Designing a small binder for a bacterial tetratricopeptide repeat protein

The surface our binder covers is a patch of neighbouring helices and their connecting loops on a bacterial tetratricopeptide repeat protein. It mixes leucines, other aliphatic side chains and aromatic rings with polar and acidic groups.

The target sequence is: MQQSLAIRQEIGDKSGEGTTLNNIGQIFKARGDYETALRYLQQSLAIRQEIGDVAGLCATLFNMGHIHLQNEEVQEGIAKFVETYRIAHKIGYAQVLRALEQLAKDLGQDGLNFWKQLSKQFPES

The 86-residue starting binder is: QSYSSSKKKDEEDQKKRLDFMLSYMLKFNSKFRKELKSLAKSGSEDDKKIIVKIVSKLAKKNGFDIDLDDKKFIVEAIKKILKRLQ

Every structure and binding outcome here comes from computational prediction, and none has been measured.

At the start, the binder's first helix lays Phe20, Met21, Tyr24 and Phe28 across this surface. Its third helix brings Leu58, Lys61 and Asn62 to the turn around target Glu72, and its fourth places Arg84 by target Gly108. Each trial makes one or two swaps in the best binder so far, which we call the reference.

Would L58P with K61A be a gain or a loss for binding? A large loss is predicted, with no reliable placement of the binder. In the reference, both residues rest against target Glu72, and Lys61 also forms a salt bridge with it and a hydrogen bond to the backbone of target Asn71. Alanine's side chain can make neither bond, and proline tends to disrupt helices, so either swap could be responsible.

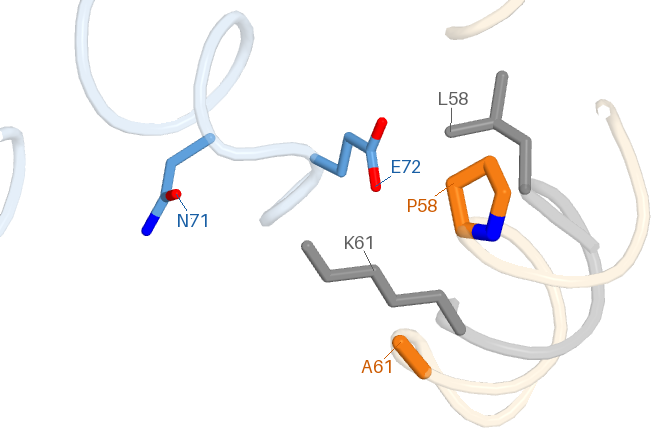
Binder swaps L58P and K61A are shown by target Asn71 and Glu72, with old side chains gray, new ones orange and target residues blue. Only one of the repeated predictions is pictured each time, with dashes for its possible hydrogen bonds; some don't hold up in repeat predictions, and the text doesn't count them.

Suppose K61L is introduced alone: what happens to binding? It probably weakens greatly, and again no dependable pose emerges. Leucine suits a helix and offers a hydrocarbon surface, but it lacks the charged amino group that reaches target Glu72 and Asn71. We can infer that the lysine's tip matters.

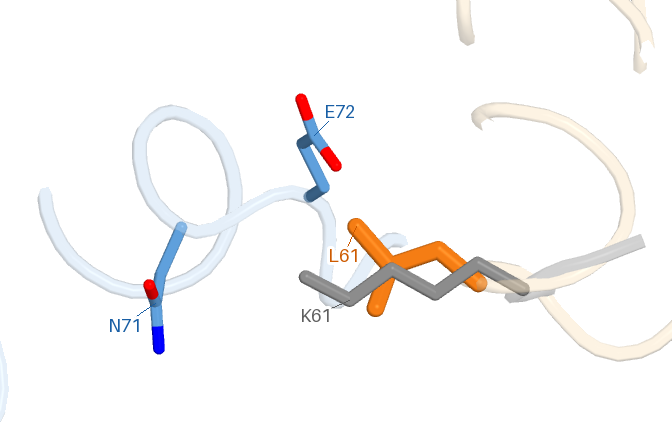
The K61L variant is overlaid on the earlier pose, beside target Asn71 and Glu72.

Does binding rise after F20W? No, it is predicted to fall sharply. Binder Phe20 nestles among target Leu69, Val74, Ile78, Leu107, Phe114 and Trp115, whereas the variant cannot be placed with confidence. Tryptophan is also aromatic, but its larger double ring may not fit this hydrophobic pocket.

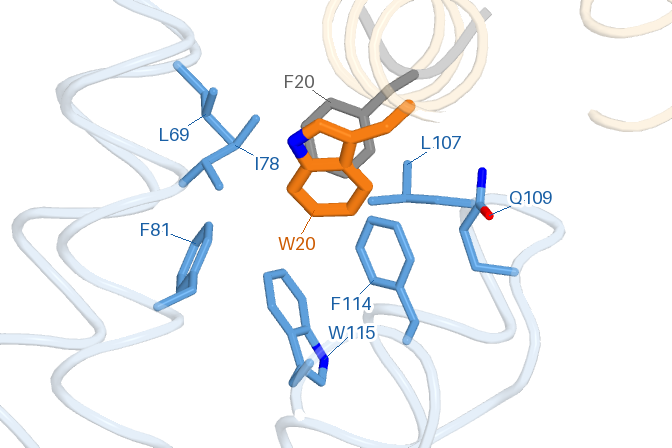
F20W is shown among target Leu69, Ile78, Phe81, Leu107, Phe114 and Trp115.

Which binds more tightly, the R84K variant or the reference? The reference, by a wide predicted margin. Binder Arg84 lies against target Gly108 in a loop, and with lysine there the complex has no trustworthy pose. The positive charge is preserved, and this modest contact does not explain so large a drop.

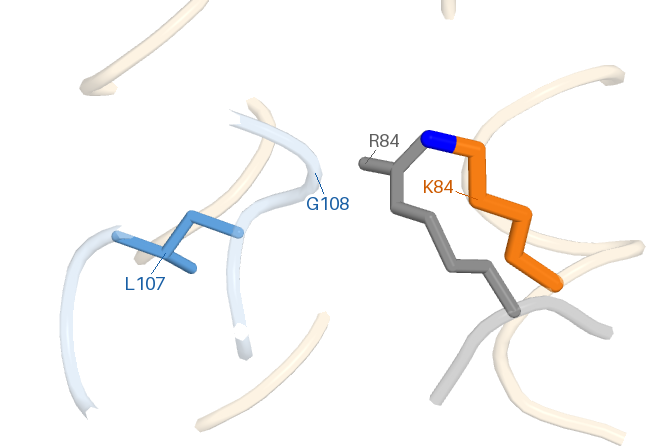
R84K is shown beside target Leu107 and Gly108.

Is Y24L with F28N a gain or a loss? Neither, by prediction, so the reference stays. Binder Tyr24 hydrogen-bonds to target His66 and touches Leu69, Gln70 and Leu107, while binder Phe28 covers target Leu103. The new Leu24 keeps hydrophobic contact through target Leu69, Ile78 and Leu107, and Asn28 gives up Leu103 but bonds to His66. Binder Lys27 also gains a salt bridge to target Asp106. These new interactions may offset the lost ones.

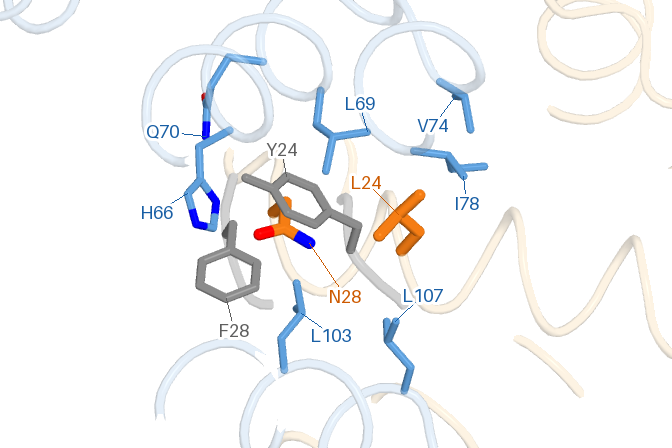
Y24L and F28N are shown with target His66, Leu69, Gln70, Leu103 and Leu107.

Suppose we introduce K9M and D13E: how does binding respond? It likely improves a great deal, and this variant becomes the reference. Neither original residue has a steady contact. Now Met9, in a binder loop, lies against target Gln75, and the longer Glu13 on the first helix grazes target Leu118 and Gln121. Binder Arg17 also joins in, touching target Ile78 and hydrogen-bonding to Gln75 and Gln121. A broader interface plausibly helps, though we cannot divide the credit between the swaps.

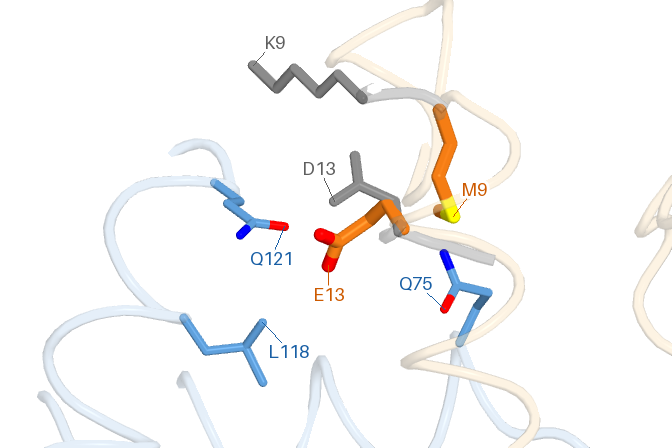
K9M and D13E are shown near target Gln75, Leu118 and Gln121, with the old binder overlaid on the new pose.

Does binding rise after M9L and E13N? No, it stays about flat in the prediction, and we keep Met9 and Glu13. Leu9 only brushes target Gln75, and Asn13 skims target Gln121. Binder Arg17 loses its contact with target Ile78, and binder Tyr24 its bond to the backbone of target His66. This edge apparently tolerates some loosening.

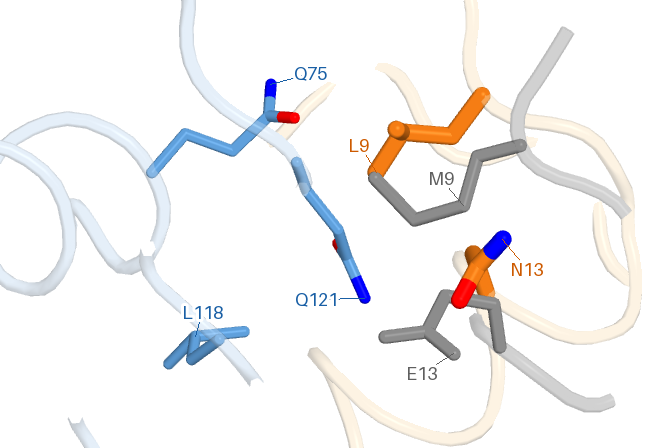
M9L and E13N are shown near target Gln75, Leu118 and Gln121.

Compare the reference with a variant carrying F20M and Y24N: which holds the target more tightly? The reference is predicted to, by far, and the variant finds no convincing pose. Flexible methionine replaces the ring in the pocket, while small, polar asparagine replaces a ring that spans target His66, Leu69, Leu103 and Leu107. Losing both probably removes too much fitted hydrophobic surface, although their separate costs are unknown.

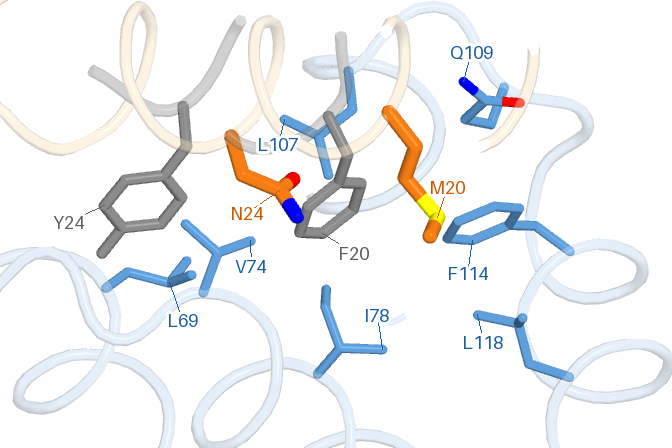
F20M and Y24N are shown among target Leu69, Val74, Ile78, Leu107 and Phe114.

Would E13Y help or hurt binding? It is predicted to hurt badly. Binder Glu13 lightly touches target Leu118 and Gln121, and tyrosine makes equally faint contact with Gln121 and Phe122. Binder Arg17 lets go of target Ile78 and Gln121, and binder Met21 of target Leu69. A bulky neutral ring may unsettle its neighbours, but these contacts hardly account for the size of the loss.

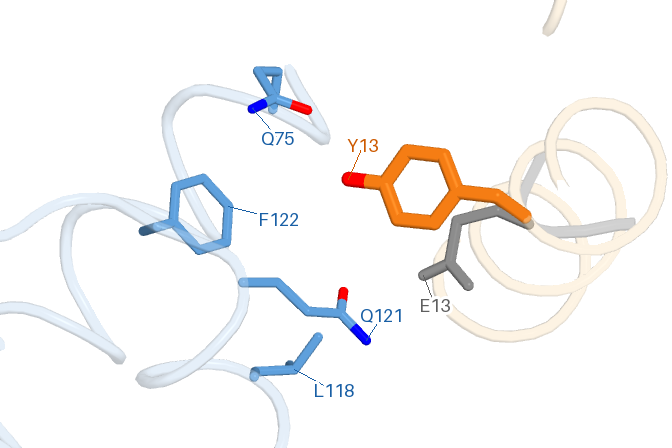
E13Y is shown with target Gln75, Leu118, Gln121 and Phe122.

What happens if L58W and K61S go in together? Binding probably becomes much weaker, with no clear bound arrangement. Both original residues lean on target Glu72. Tryptophan adds bulk there, while serine is short and cannot form the salt bridge. Losing Lys61 could be enough, given K61L, so we learn little about tryptophan itself.

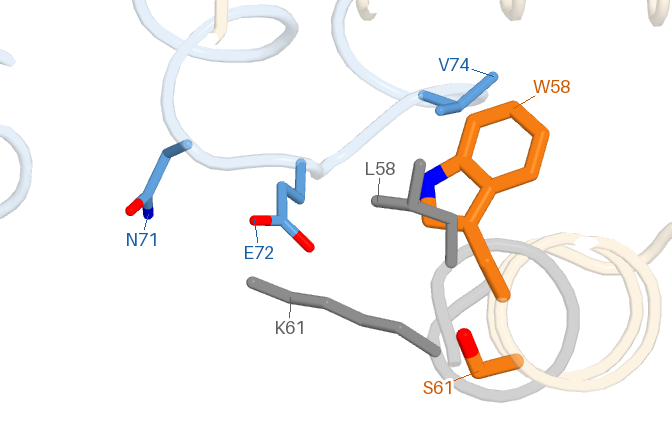
L58W and K61S are shown by target Asn71, Glu72 and Val74.

Does M21L raise binding? Yes, predicted binding rises, and Leu21 joins Met9 and Glu13 in the reference. Methionine at this first-helix position touches target Leu69, Glu72, Glu73 and Val74, while leucine touches just Glu72 and Val74. Binder Phe20 gains contact with target Gln109, and binder Arg17 loses its bond to target Gln121. Leucine has less flexibility to give up on binding and may fit more neatly, so touching more residues is not always better.

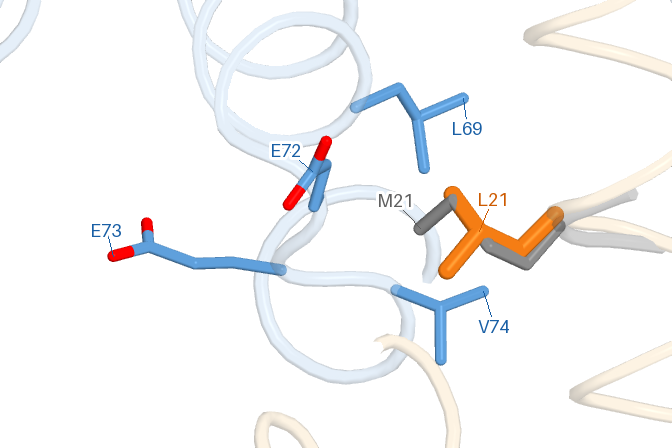
M21L is shown against target Leu69, Glu72, Glu73 and Val74.

Which binds better, the new reference or its variant with E13Y and F28Y? The reference does, according to the prediction. Binder Tyr28 keeps the phenylalanine's contact with target Leu103 and adds a hydrogen bond to Asp106 and a backbone-mediated one with Gln70. However, Tyr13 trades a faint touch on target Gln121 for one on Gln75, which binder Met9 no longer contacts. The earlier E13Y result makes that swap the likelier cause, leaving the value of Tyr28 open.

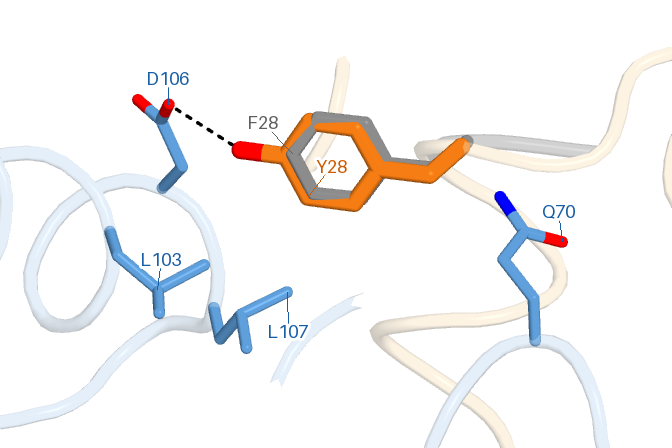
F28Y is shown with target Gln70, Leu103, Asp106 and Leu107.

Would K61T with N62F be a gain or a loss? A large computed loss. Binder Asn62 hydrogen-bonds to the backbone of target Glu72 and Val74, next to the bonds made by Lys61. In the variant, Thr61 touches target Val74, and Phe62 reaches Val74, Ile78 and Leu118, but both positions lose their polar bonds. The added hydrophobic contact, even with new hydrogen bonds elsewhere, seems a poor substitute at a turn with exposed backbone groups.

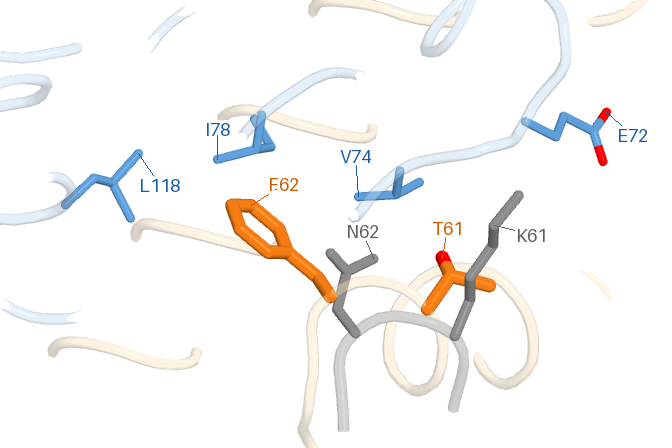
K61T and N62F are shown by target Glu72, Val74, Ile78 and Leu118, with the old binder overlaid on the new pose.

Suppose the binder takes K27R and R84A: what becomes of binding? Probably little changes, and neither swap is kept. Binder Lys27 already touches target Asp106, and arginine adds a salt bridge. Ala84 gives up the arginine's contact with target Gly108 and its hydrogen bond to the Leu107 backbone. The effects may cancel, or both may be small. Either way, Arg84 looks dispensable in this setting, despite the R84K result.

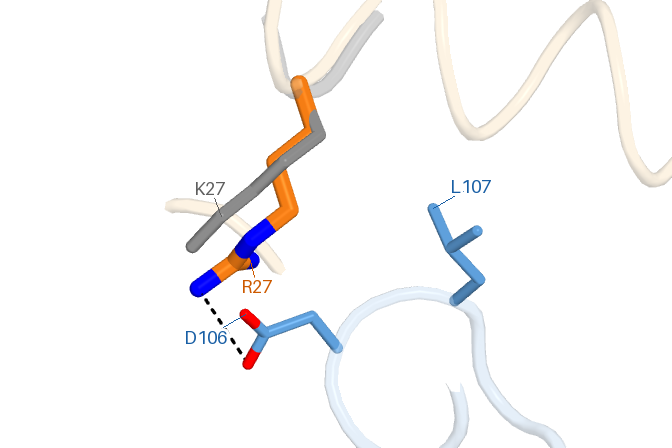
K27R is shown beside target Asp106 and Leu107.

Does binding go up with S23R? No, it is predicted to stay level, so serine remains. Either side chain at this first-helix position rests on target Leu107. Binder Asn29 gains a hydrogen bond to target Gln70, while binder Arg84 leaves target Gly108. The new charge finds no partner on the target, which may be why it adds nothing.

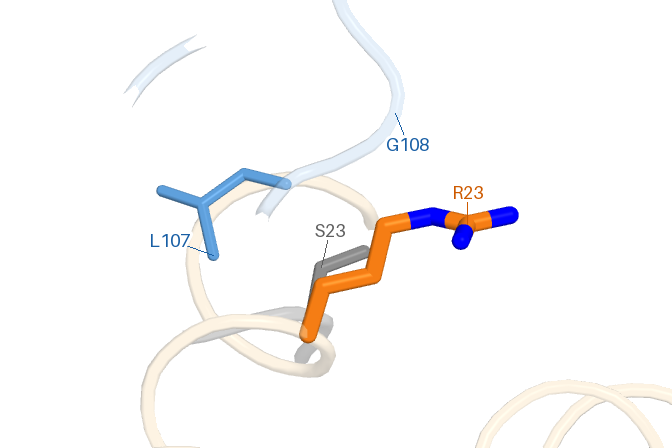
S23R is shown beside target Leu107 and Gly108.

Set S5A against the reference: which binds more tightly? Neither, as they look equivalent in the prediction, and the reference stands. This position lies in a binder loop, where neither serine nor alanine makes lasting contact with the target. Removing the hydroxyl presumably leaves the interface as it was.

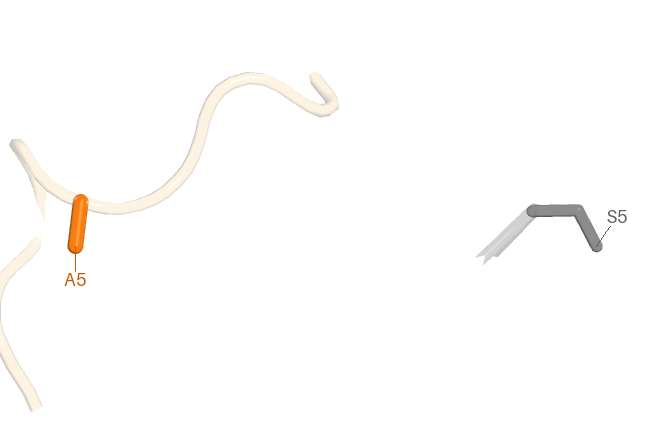
S5A is shown with the old binder overlaid on the new pose and no target residue near enough to draw.

Is E13Y with F20R a gain or a loss? A heavy loss is predicted, and the binder takes a different pose. Arg20 lies outside the pocket that Phe20 fills, touching target Lys90 and Ile91 and bonding to the Lys90 backbone. Position 13 loses its slight contact with target Gln121. The cost of burying a charge could explain the move, but E13Y is also unfavorable alone, so we cannot blame arginine for everything.

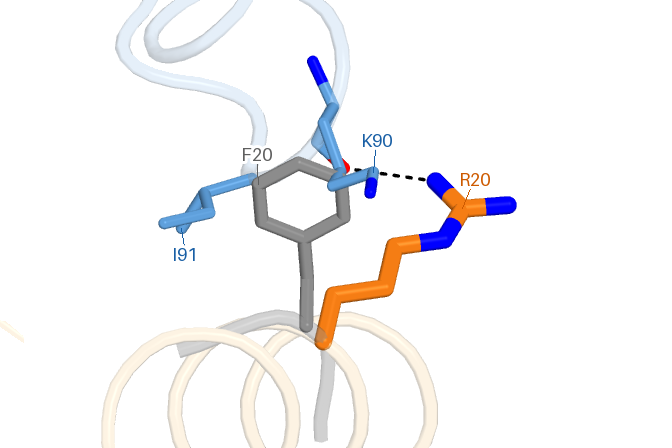
F20R is shown by target Lys90 and Ile91, with the old binder overlaid on the new pose.

If we introduce R17L, what happens to binding? Probably very little, and arginine stays. In the reference, binder Arg17 lies against target Ile78, whereas leucine only grazes Val74, Gln75 and Ile78. The arginine has no hydrogen bond to the target at this stage, so its charged tip may contribute little.

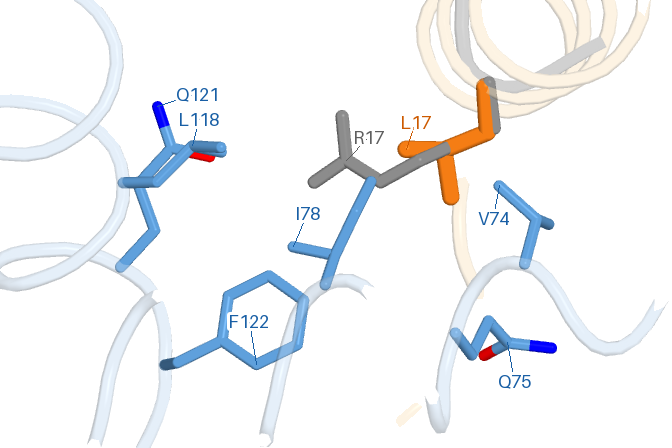
R17L is shown near target Val74, Gln75, Ile78, Leu118 and Gln121.

Does binding rise after L21I with K61L? No, it is expected to fall steeply, and the binder's placement becomes uncertain. Binder Leu21 sits against target Glu72 and Val74, and isoleucine, which branches nearer the backbone, may suit that helical site less well. Yet K61L again removes the group that bonds to target Asn71 and Glu72, which could explain the result alone.

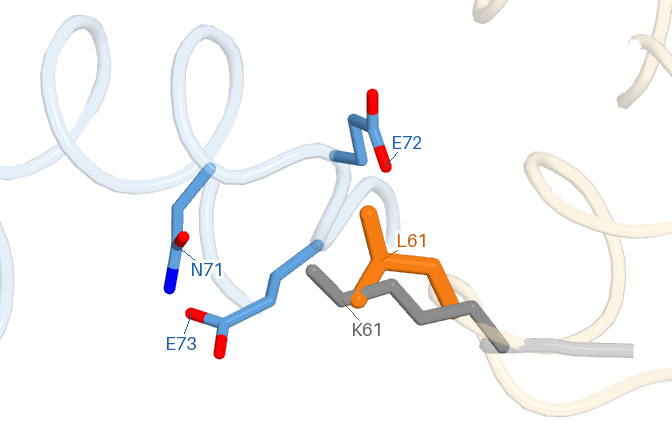
K61L is shown by target Asn71, Glu72 and Glu73, with the variant overlaid on the earlier pose.

The best design overall carries K9M, D13E and M21L. It is predicted to bind far better than the start, and its interface is modelled with confidence.

Its sequence is: QSYSSSKKMDEEEQKKRLDFLLSYMLKFNSKFRKELKSLAKSGSEDDKKIIVKIVSKLAKKNGFDIDLDDKKFIVEAIKKILKRLQ

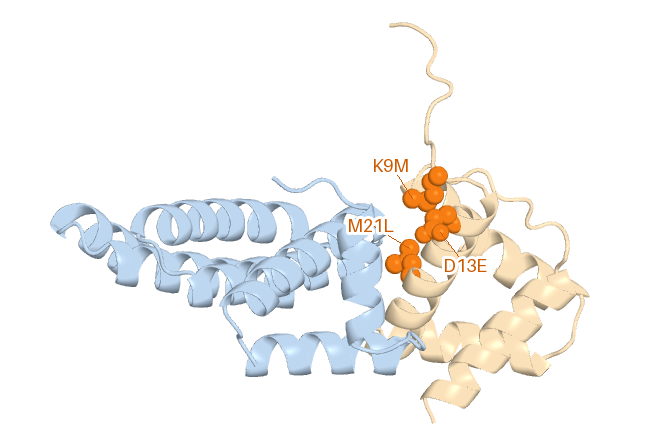
The whole final complex shows the target in pale blue and the binder in pale orange, with the K9M, D13E and M21L side chains as orange spheres.

So what does this target want from a binder? The predictions favor phenylalanine at binder position 20, in the pocket lined by target Leu69, Ile78, Leu107, Phe114 and Trp115. Beside it they prefer leucine to methionine at position 21. Binder positions 24 and 28 supply hydrophobic cover and a hydrogen bond to target His66, either as tyrosine and phenylalanine or as leucine and asparagine.

At the target's turn from Asn71 to Val74, the predictions favor polar partners: binder Lys61 for the salt bridge and a backbone hydrogen bond, and probably Asn62, although it is never changed alone. Toward target Gln75 and Gln121, they favor binder Met9 with Glu13, and leucine with asparagine serves about as well. Binder positions 5, 17 and 23 tolerate the swaps tried.

The predictions argue against a larger ring, and probably a charge, at binder position 20, against tyrosine at 13, and against giving up Lys61. They also disfavor lysine at 84 in the starting binder, a reminder that even a conservative swap needs checking.